User: The target is an ADF-H domain-containing protein from Chelicerata.

Target sequence: MMKIRYELWIKDQEKCINNPLKVGVASSGVTVSNEAKTVYEEVKKDKKYRYIIYHIKDERVIDVETTAERSATYADFLEQLQNFKSECRYCVFDFPASIRAEGASECPMSVDRLVLMTWCPETAKIKQKMLYSSSYDALKKALVGVYKYVQACDFEEVSQEAIESAFQSSRK

Starting minibinder: VISEILQNLFRIFLEAVEKIRRGDDDDLDDFESIDDMYNFFKRYFKKYSDNEDARILLRAMEEIYRELKQ

The predicted pose of the binder on its target:
């Protein structure tokens, strides 16, 4: 009885994600490598790469797994994510400021549009989901200047449309 | 009131419990036993032990764990 009540409570919370919650900041014991920070700064300041994929090496260190050249598109990134259908990753993507510029809206193009994403697909192993979900705060603290944060469990949540909605502060 | 991080961690715990109850145990291959699983999750929630919501969720986890061991 009690366990069924908790399961129903969780299912209802998944539909009502807007519950006000207080977050206690705690270290998972996972650290962010110097290379992870350096490569991020090369994207942020030098525009050297289009995106970065991070992993947690040896369950202890967030480190760079893959980088992509500035010519890479978001479609290229989504294709790369197809290799992680059952694995968690963190990703940084530097979005072009004017994907929707032909829409003729006022867009101040001076703002970096760095997006930090968690990719934790539902079919990933439980230990991996826990490790990545509990270590995310360490990465958020280490990577200064992120424009938007996105948590995704499937390709709908990282679709270009979903990201563009997040840029407009919509509640989708 | 439960934080978004704690909600996500607890949801992952309940997912593991559901797989045990169904006999779909790919995640049991990651854990050597129900005890191993419980201790694994307990470590993560204990890092938030000063948070009232974390203490509530730890109690709920213990109750579920005891039911699984029955």
């Amino acid at each position: 009885m009690m366990k069924i009540r908790y399961e129903l409570w969780i299912k209802d919370q998944e539909k009502c994600i807007n519950n006000p919650l207080k977050v206690g900041v705690a270290s998972s014991g996972v650290t962010v490598s110097n290379e992870a920070k350096t490569v991020y700064e090369e994207v942020k300041k030098d525009k050297k790469y289009r995106y970065i994929i991070y992993h947690i090496k040896d369950e202890r260190v967030i480190d760079v797994e893959t980088t992509a050249e500035r010519s890479a598109t978001y479609a290229d990134f989504l294709e790369q994510l197809q290799n992680f259908k059952s694995e968690c990753r963190y990703c940084v993507f530097d979005f072009p400021a004017s994907i929707r510029a032909e829409g003729a809206s006022e867009c101040p193009m001076s703002v970096d549009r760095l997006v930090l994403m968690t990719w934790c697909p539902e079919t990933a192993k439980i230990k991996q989901k826990m490790l990545y979900s509990s270590s995310y705060d360490a990465l958020k603290k280490a990577l200064v200047g992120v424009y938007k944060y996105v948590q995704a469990c499937d390709f709908e949540e990282v679709s270009q449309e979903a990201i563009e909605s997040a840029f407009q502060s919509s509640r989708k | 009131v439960i934080s978004e991080i704690l909600q996500n961690l607890f949801r992952i715990f309940l997912e593991a419990v559901e797989k045990i109850r169904r006999g779909d145990d790919d995640d049991l291959d990651d854990f050597e036993s129900i005890d191993d699983m419980y201790n694994f999750f307990k470590r993560y929630f204990k890092k938030y032990s000063d948070n009232e919501d974390a203490r509530i969720l730890l109690r709920a986890m213990e109750e579920i764990y005891r039911e699984l061991k029955q």

Expert: All structures and binding outcomes here are predictions, with no experimental measurements behind them.

User: Binder E67, in helix 4, only grazes target M2. Is it correct that E67Q outperforms the starting design?

Expert: No, predicted performance is on par, so the start remains the running best. The binder shifts and Q67 finds no steady partner, suggesting that this charge matters little.

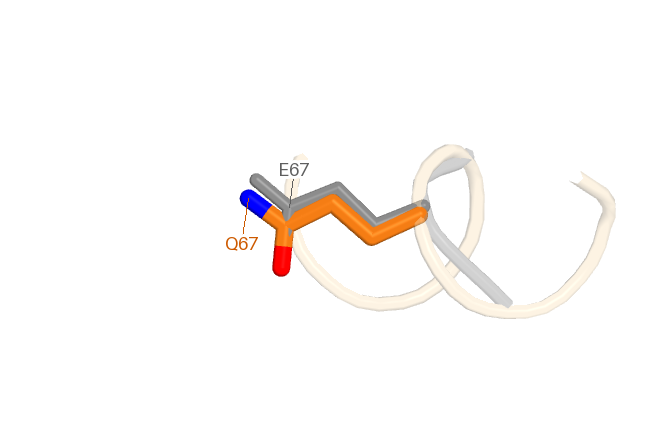
E67Q, with the old binder overlaid on the new pose: old side chain gray, new orange, and no target residue (otherwise blue) near enough to draw. The close-ups each come from a single predicted structure, whose polar contacts are dashed; only those that persist from model to model count as bonds in the text.

User: In binder helix 3, F40 rests against target K127 and M130, and F41 against I126 and M130. Binder E63 touches target M2, while S3 has no steady partner. Does S3E+F40V+F41R+E63A improve affinity?

Expert: No, predicted affinity drops sharply, and the binder cannot be placed reliably. Shrinking one aromatic residue and charging the other probably spoils a hydrophobic patch, though neither mutation is isolated.

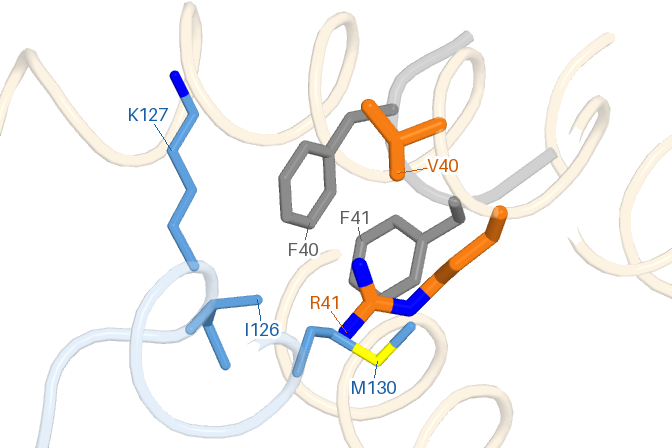
F40V+F41R overlaid on the earlier pose, with target I126, K127 and M130.

User: Binder D27, in helix 2, brushes target I126. Does D27S favor or disfavor binding?

Expert: It favors predicted binding and becomes the running best. Serine still only brushes I126, but the binder resettles: its E4 and N8 gain hydrogen bonds to target Q151, while its D30 loses a backbone bond to target K127. The benefit seems indirect.

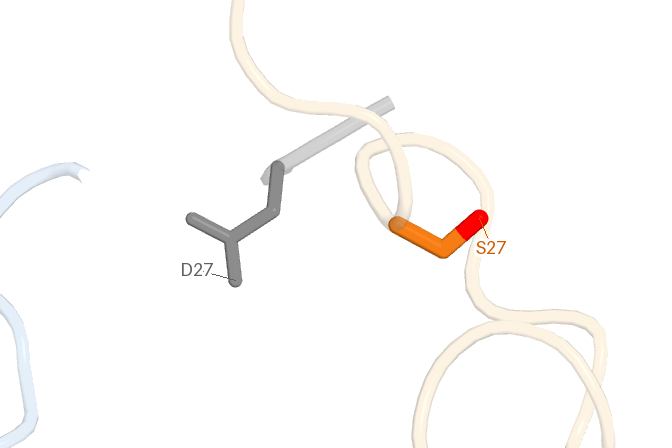
D27S, with the old binder overlaid on the new pose and no target residue near enough to draw.

User: Binder loop residue N51 has no lasting target contact. Should N51R be considered a gain-of-binding mutation?

Expert: No, it is predicted to be neutral and is not kept. The pose moves, and R51 just reaches target P20, probably too lightly to matter.

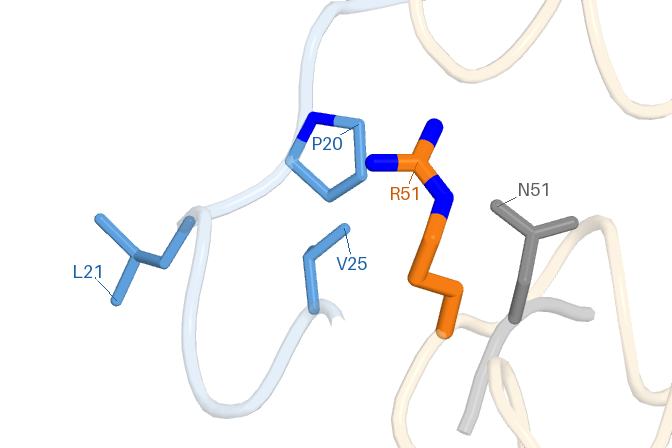
N51R with target P20, L21 and V25.

User: Binder loop residue D30 forms a salt bridge with target K125, and A60 in helix 4 now has no steady partner. Does D30E+A60K bind less well than the running best?

Expert: No, it is predicted to bind better, and both mutations carry forward. In an adjusted pose, E30 lies along target K125, I126 and K127 and hydrogen-bonds to the backbone of the latter two, while binder D29 lets go. Glutamate's extra carbon may provide the necessary reach. K60 stays off the target, although its contribution cannot be separated.

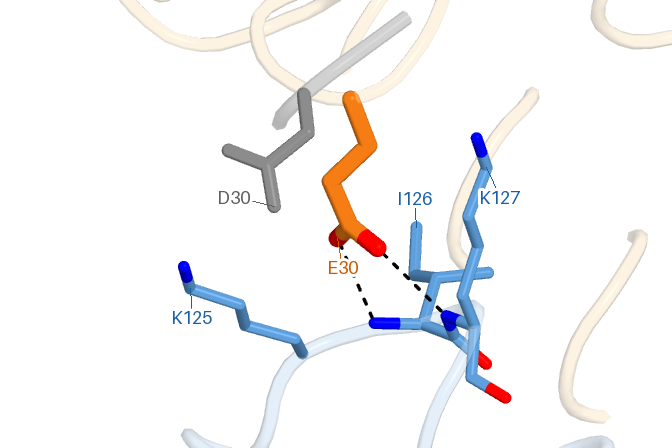
D30E with target K125, I126 and K127.

User: Besides that E30 grip, binder E4 bonds to target Q151, I12 sits against target K129 and M130, and K47 touches target S27. Would E4H+I12L+E30D+K47R be a gain or a loss?

Expert: A large predicted loss. H4 loses Q151 and D30 loses the backbone bonds, while L12 keeps the same partners and R47 bonds to the backbone of target S27 and S28. Binder L9 also leaves target S133 and S134. The lost hydrogen bonds and packing may both contribute.

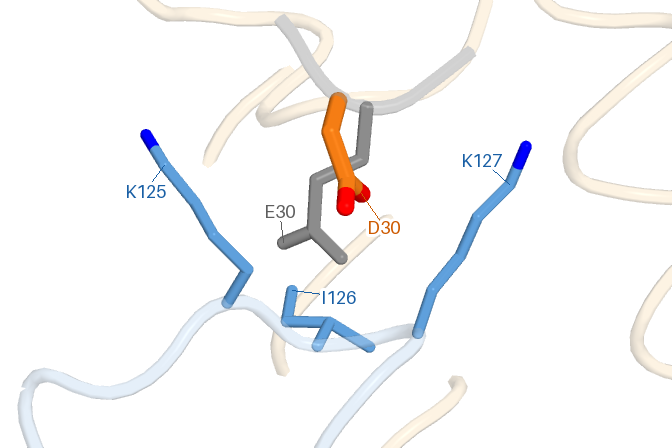
E30D, with the old binder overlaid on the new pose, beside target K125, I126 and K127.

User: With binder I12 back against target K129 and M130, and K47 against target S27, is it correct that I12L+K47W outperforms the running best?

Expert: No, it is predicted to underperform badly. Both new residues keep those partners, but the binder moves and its L9 again leaves target S133 and S134. Leucine's different branching may unseat helix 1, though the bulky tryptophan could also matter.

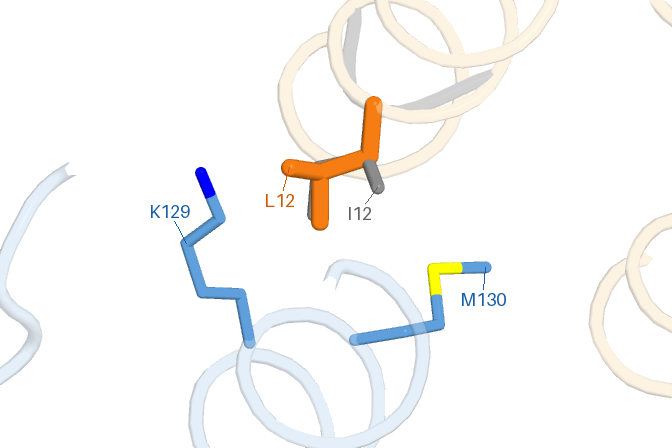
I12L, with the old binder overlaid on the new pose, beside target K129 and M130.

User: Binder E15, in helix 1, forms a salt bridge with target K129, and E30 holds target K125 through K127. Does E15K+E30V improve affinity?

Expert: No, computed affinity falls steeply, and no trustworthy pose emerges. Lysine would likely repel K129, and valine's side chain cannot hydrogen-bond, so either could be responsible.

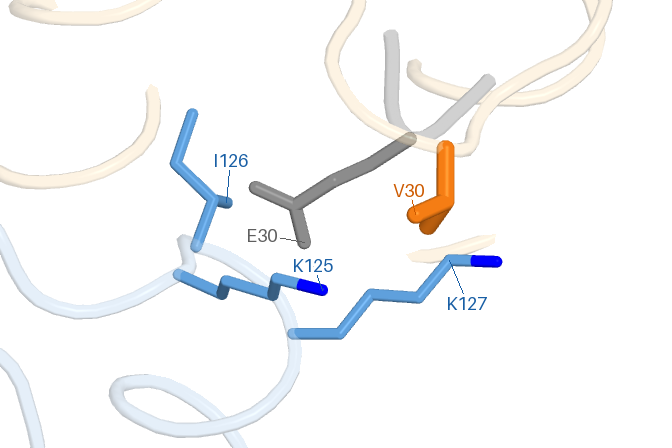
E30V overlaid on the earlier pose, with target K125, I126 and K127.

User: Binder E15 pairs with target K129, A16 grazes target I126, F41 covers target I126 and M130, and K47 meets target S27. Does E15R+A16V+F41L+K47R favor or disfavor binding?

Expert: It strongly disfavors predicted binding. The placement is too uncertain to read contacts from. Another charge reversal opposite K129 is a plausible cause, as is losing the aromatic ring.

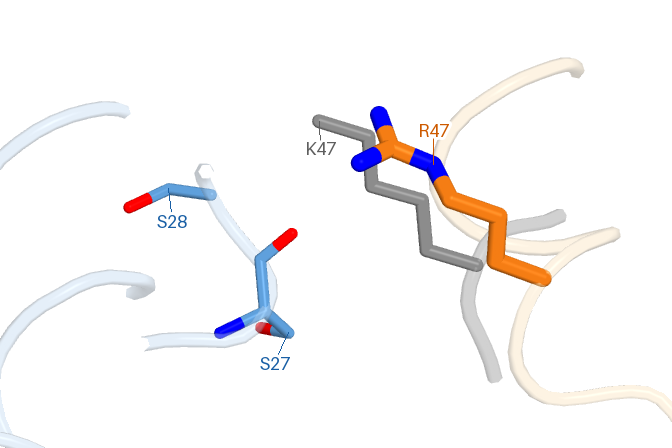
K47R overlaid on the earlier pose, with target S27 and S28.

User: Binder Y44, in helix 3, leans on target M130 and S134. Should Y44F be considered a gain-of-binding mutation?

Expert: No, it is predicted to lose binding. F44 keeps both partners in a shifted pose. Only the hydroxyl is removed, so it appears useful, but the contacts do not show why.

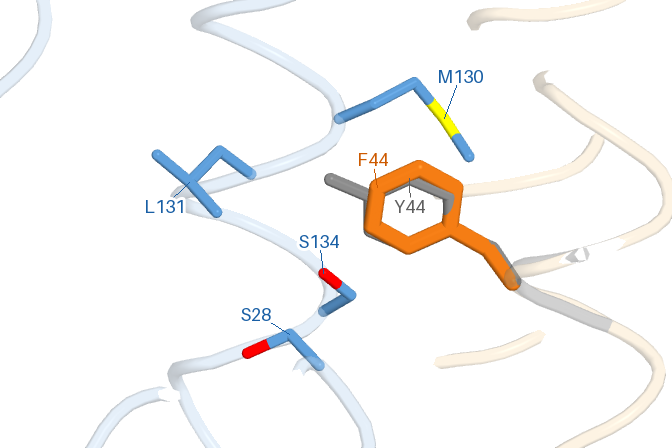
Y44F, with the old binder overlaid on the new pose, beside target S28, M130, L131 and S134.

User: Binder I12 contacts target K129 and M130, and Y48 in helix 3 hydrogen-bonds to target S27. Does I12L+Y48E bind less well than the running best?

Expert: Yes, far less well in the prediction. L12 retains its partners, while E48 trades target S27 for V25 and A26 as the binder shifts. Every variant with I12L has fared much worse, which casts suspicion on leucine without isolating it.

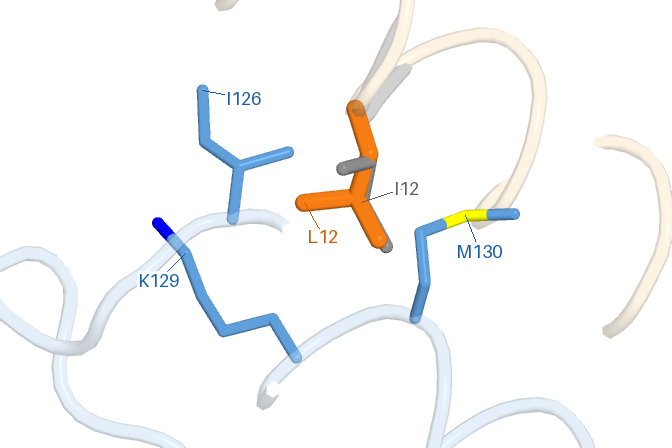
I12L, with the old binder overlaid on the new pose, beside target I126, K129 and M130.

User: Binder L9, in helix 1, lies against target M130, S133 and S134, and V1 skims target K140. Binder D53 and I56, in helix 4, lack steady contacts. Would V1D+L9H+D53E+I56R be a gain or a loss?

Expert: A predicted gain, and all four enter the running best. H9 preserves the packing and adds a hydrogen bond to target S133, so histidine plausibly suits this partly polar patch. The other three make no lasting contact but may help indirectly. Binder A16 also settles onto target I126, and K19 bonds to the backbone of target E122.

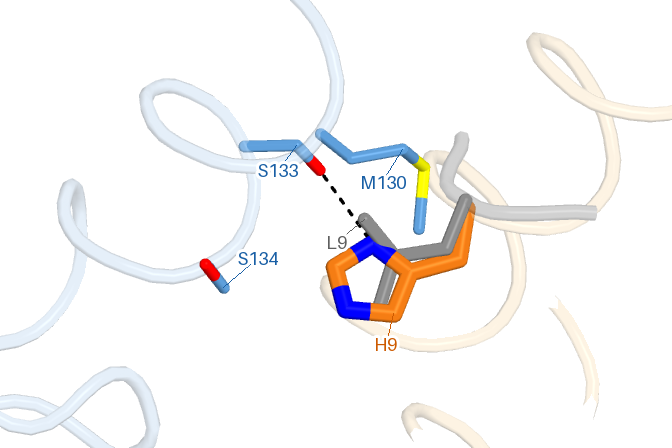
L9H with target M130, S133 and S134.

User: Binder I5 touches target D137, and binder S27 grazes target I126. In the binder's loop, E30 holds the target backbone and F31 covers target I126 and K127. Is it correct that I5Q+S27Y+E30Q+F31L outperforms the running best?

Expert: No, modelled performance is level, so none is kept. Q5 bonds to target K140, Y27 meets target I126, and L31 moves to target M130, while binder E4 loses its polar contacts. Gains and losses may cancel. Q30 still bonds to the backbone of target I126 and K127, suggesting that reach and hydrogen bonding matter more there than charge.

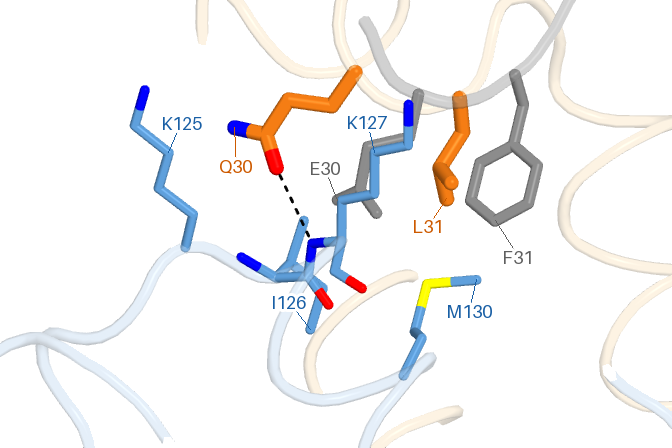
E30Q+F31L, with the old binder overlaid on the new pose, beside target K125, I126, K127 and M130.

User: Binder I5, in helix 1, rests on target D137, while L57 in helix 4 has no steady partner. Does I5M+L57Y improve affinity?

Expert: Yes, predicted affinity improves, making this the running best. M5 now lies against target S27 and S134, perhaps because its flexible, unbranched chain fits there more easily. Y57 makes no stable target contact, though an indirect effect remains possible.

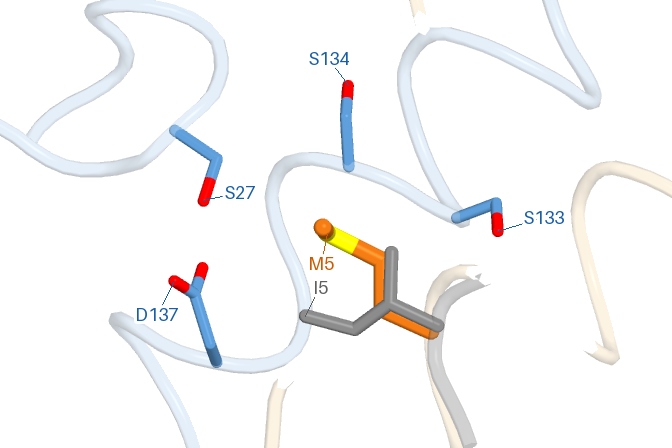
I5M with target S27, S133, S134 and D137.

User: Binder E30 grips target K125 through K127, and R43 in helix 3 has no regular partner. Does E30V+R43H favor or disfavor binding?

Expert: It heavily disfavors computed binding. The pose changes, leaving V30 only brushing target M2, and H43 skimming target Q13, E14 and I17. Binder F31 also loses target K127. Removing glutamate's hydrogen bonds is the likely cause, although E30V never appears alone.

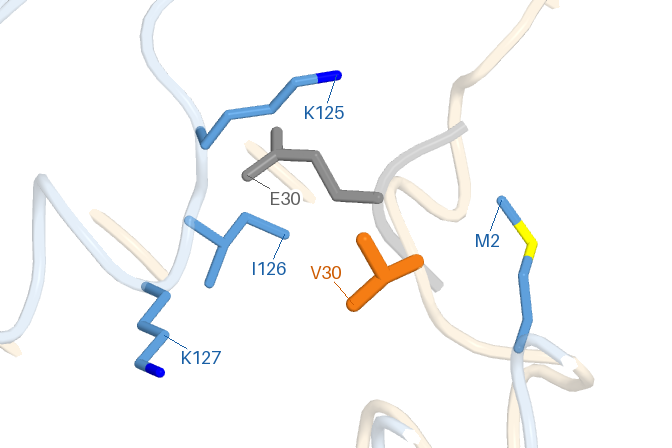
E30V with target M2, K125, I126 and K127.

User: Which design is best overall, and what does this target want from a binder?

Expert: The best carries V1D+I5M+L9H+D27S+D30E+D53E+I56R+L57Y+A60K. It is predicted to bind far better than the start, with a confidently modelled interface.

Final sequence: DISEMLQNHFRIFLEAVEKIRRGDDDSLDEFESIDDMYNFFKRYFKKYSDNEEARRYLRKMEEIYRELKQ

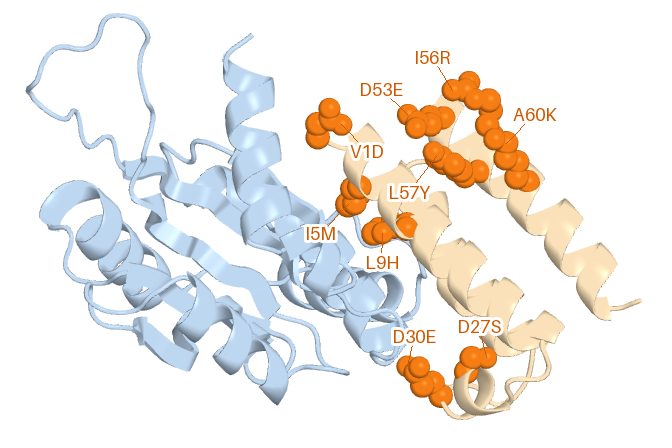
The final complex, with the target pale blue, the binder pale orange and side chains that differ from the start as orange spheres.

The predictions favor hydrophobic cover over target I126 and M130, supplied by binder I12, A16, F31, F40, F41 and Y44. Beside that patch, they favor a long hydrogen-bonding side chain at binder position 30 that reaches the backbone of target I126 and K127. Glutamate serves, and glutamine appears tolerated.

Along binder helix 1, the favored design has acidic E4 and E15 opposite target K140 and K129, flexible M5 against target S27 and S134, and polar N8 and H9 bonding to target S133. Binder K47 and Y48 hydrogen-bond to target S27. At the binder's own position 27, serine is preferred to aspartate.

The predictions argue directly against Y44F. Less certainly, because these mutations come in combinations, they argue against leucine at binder position 12, positive charge at 15, valine or aspartate at 30, and removing the aromatic rings at 40, 41 or 48.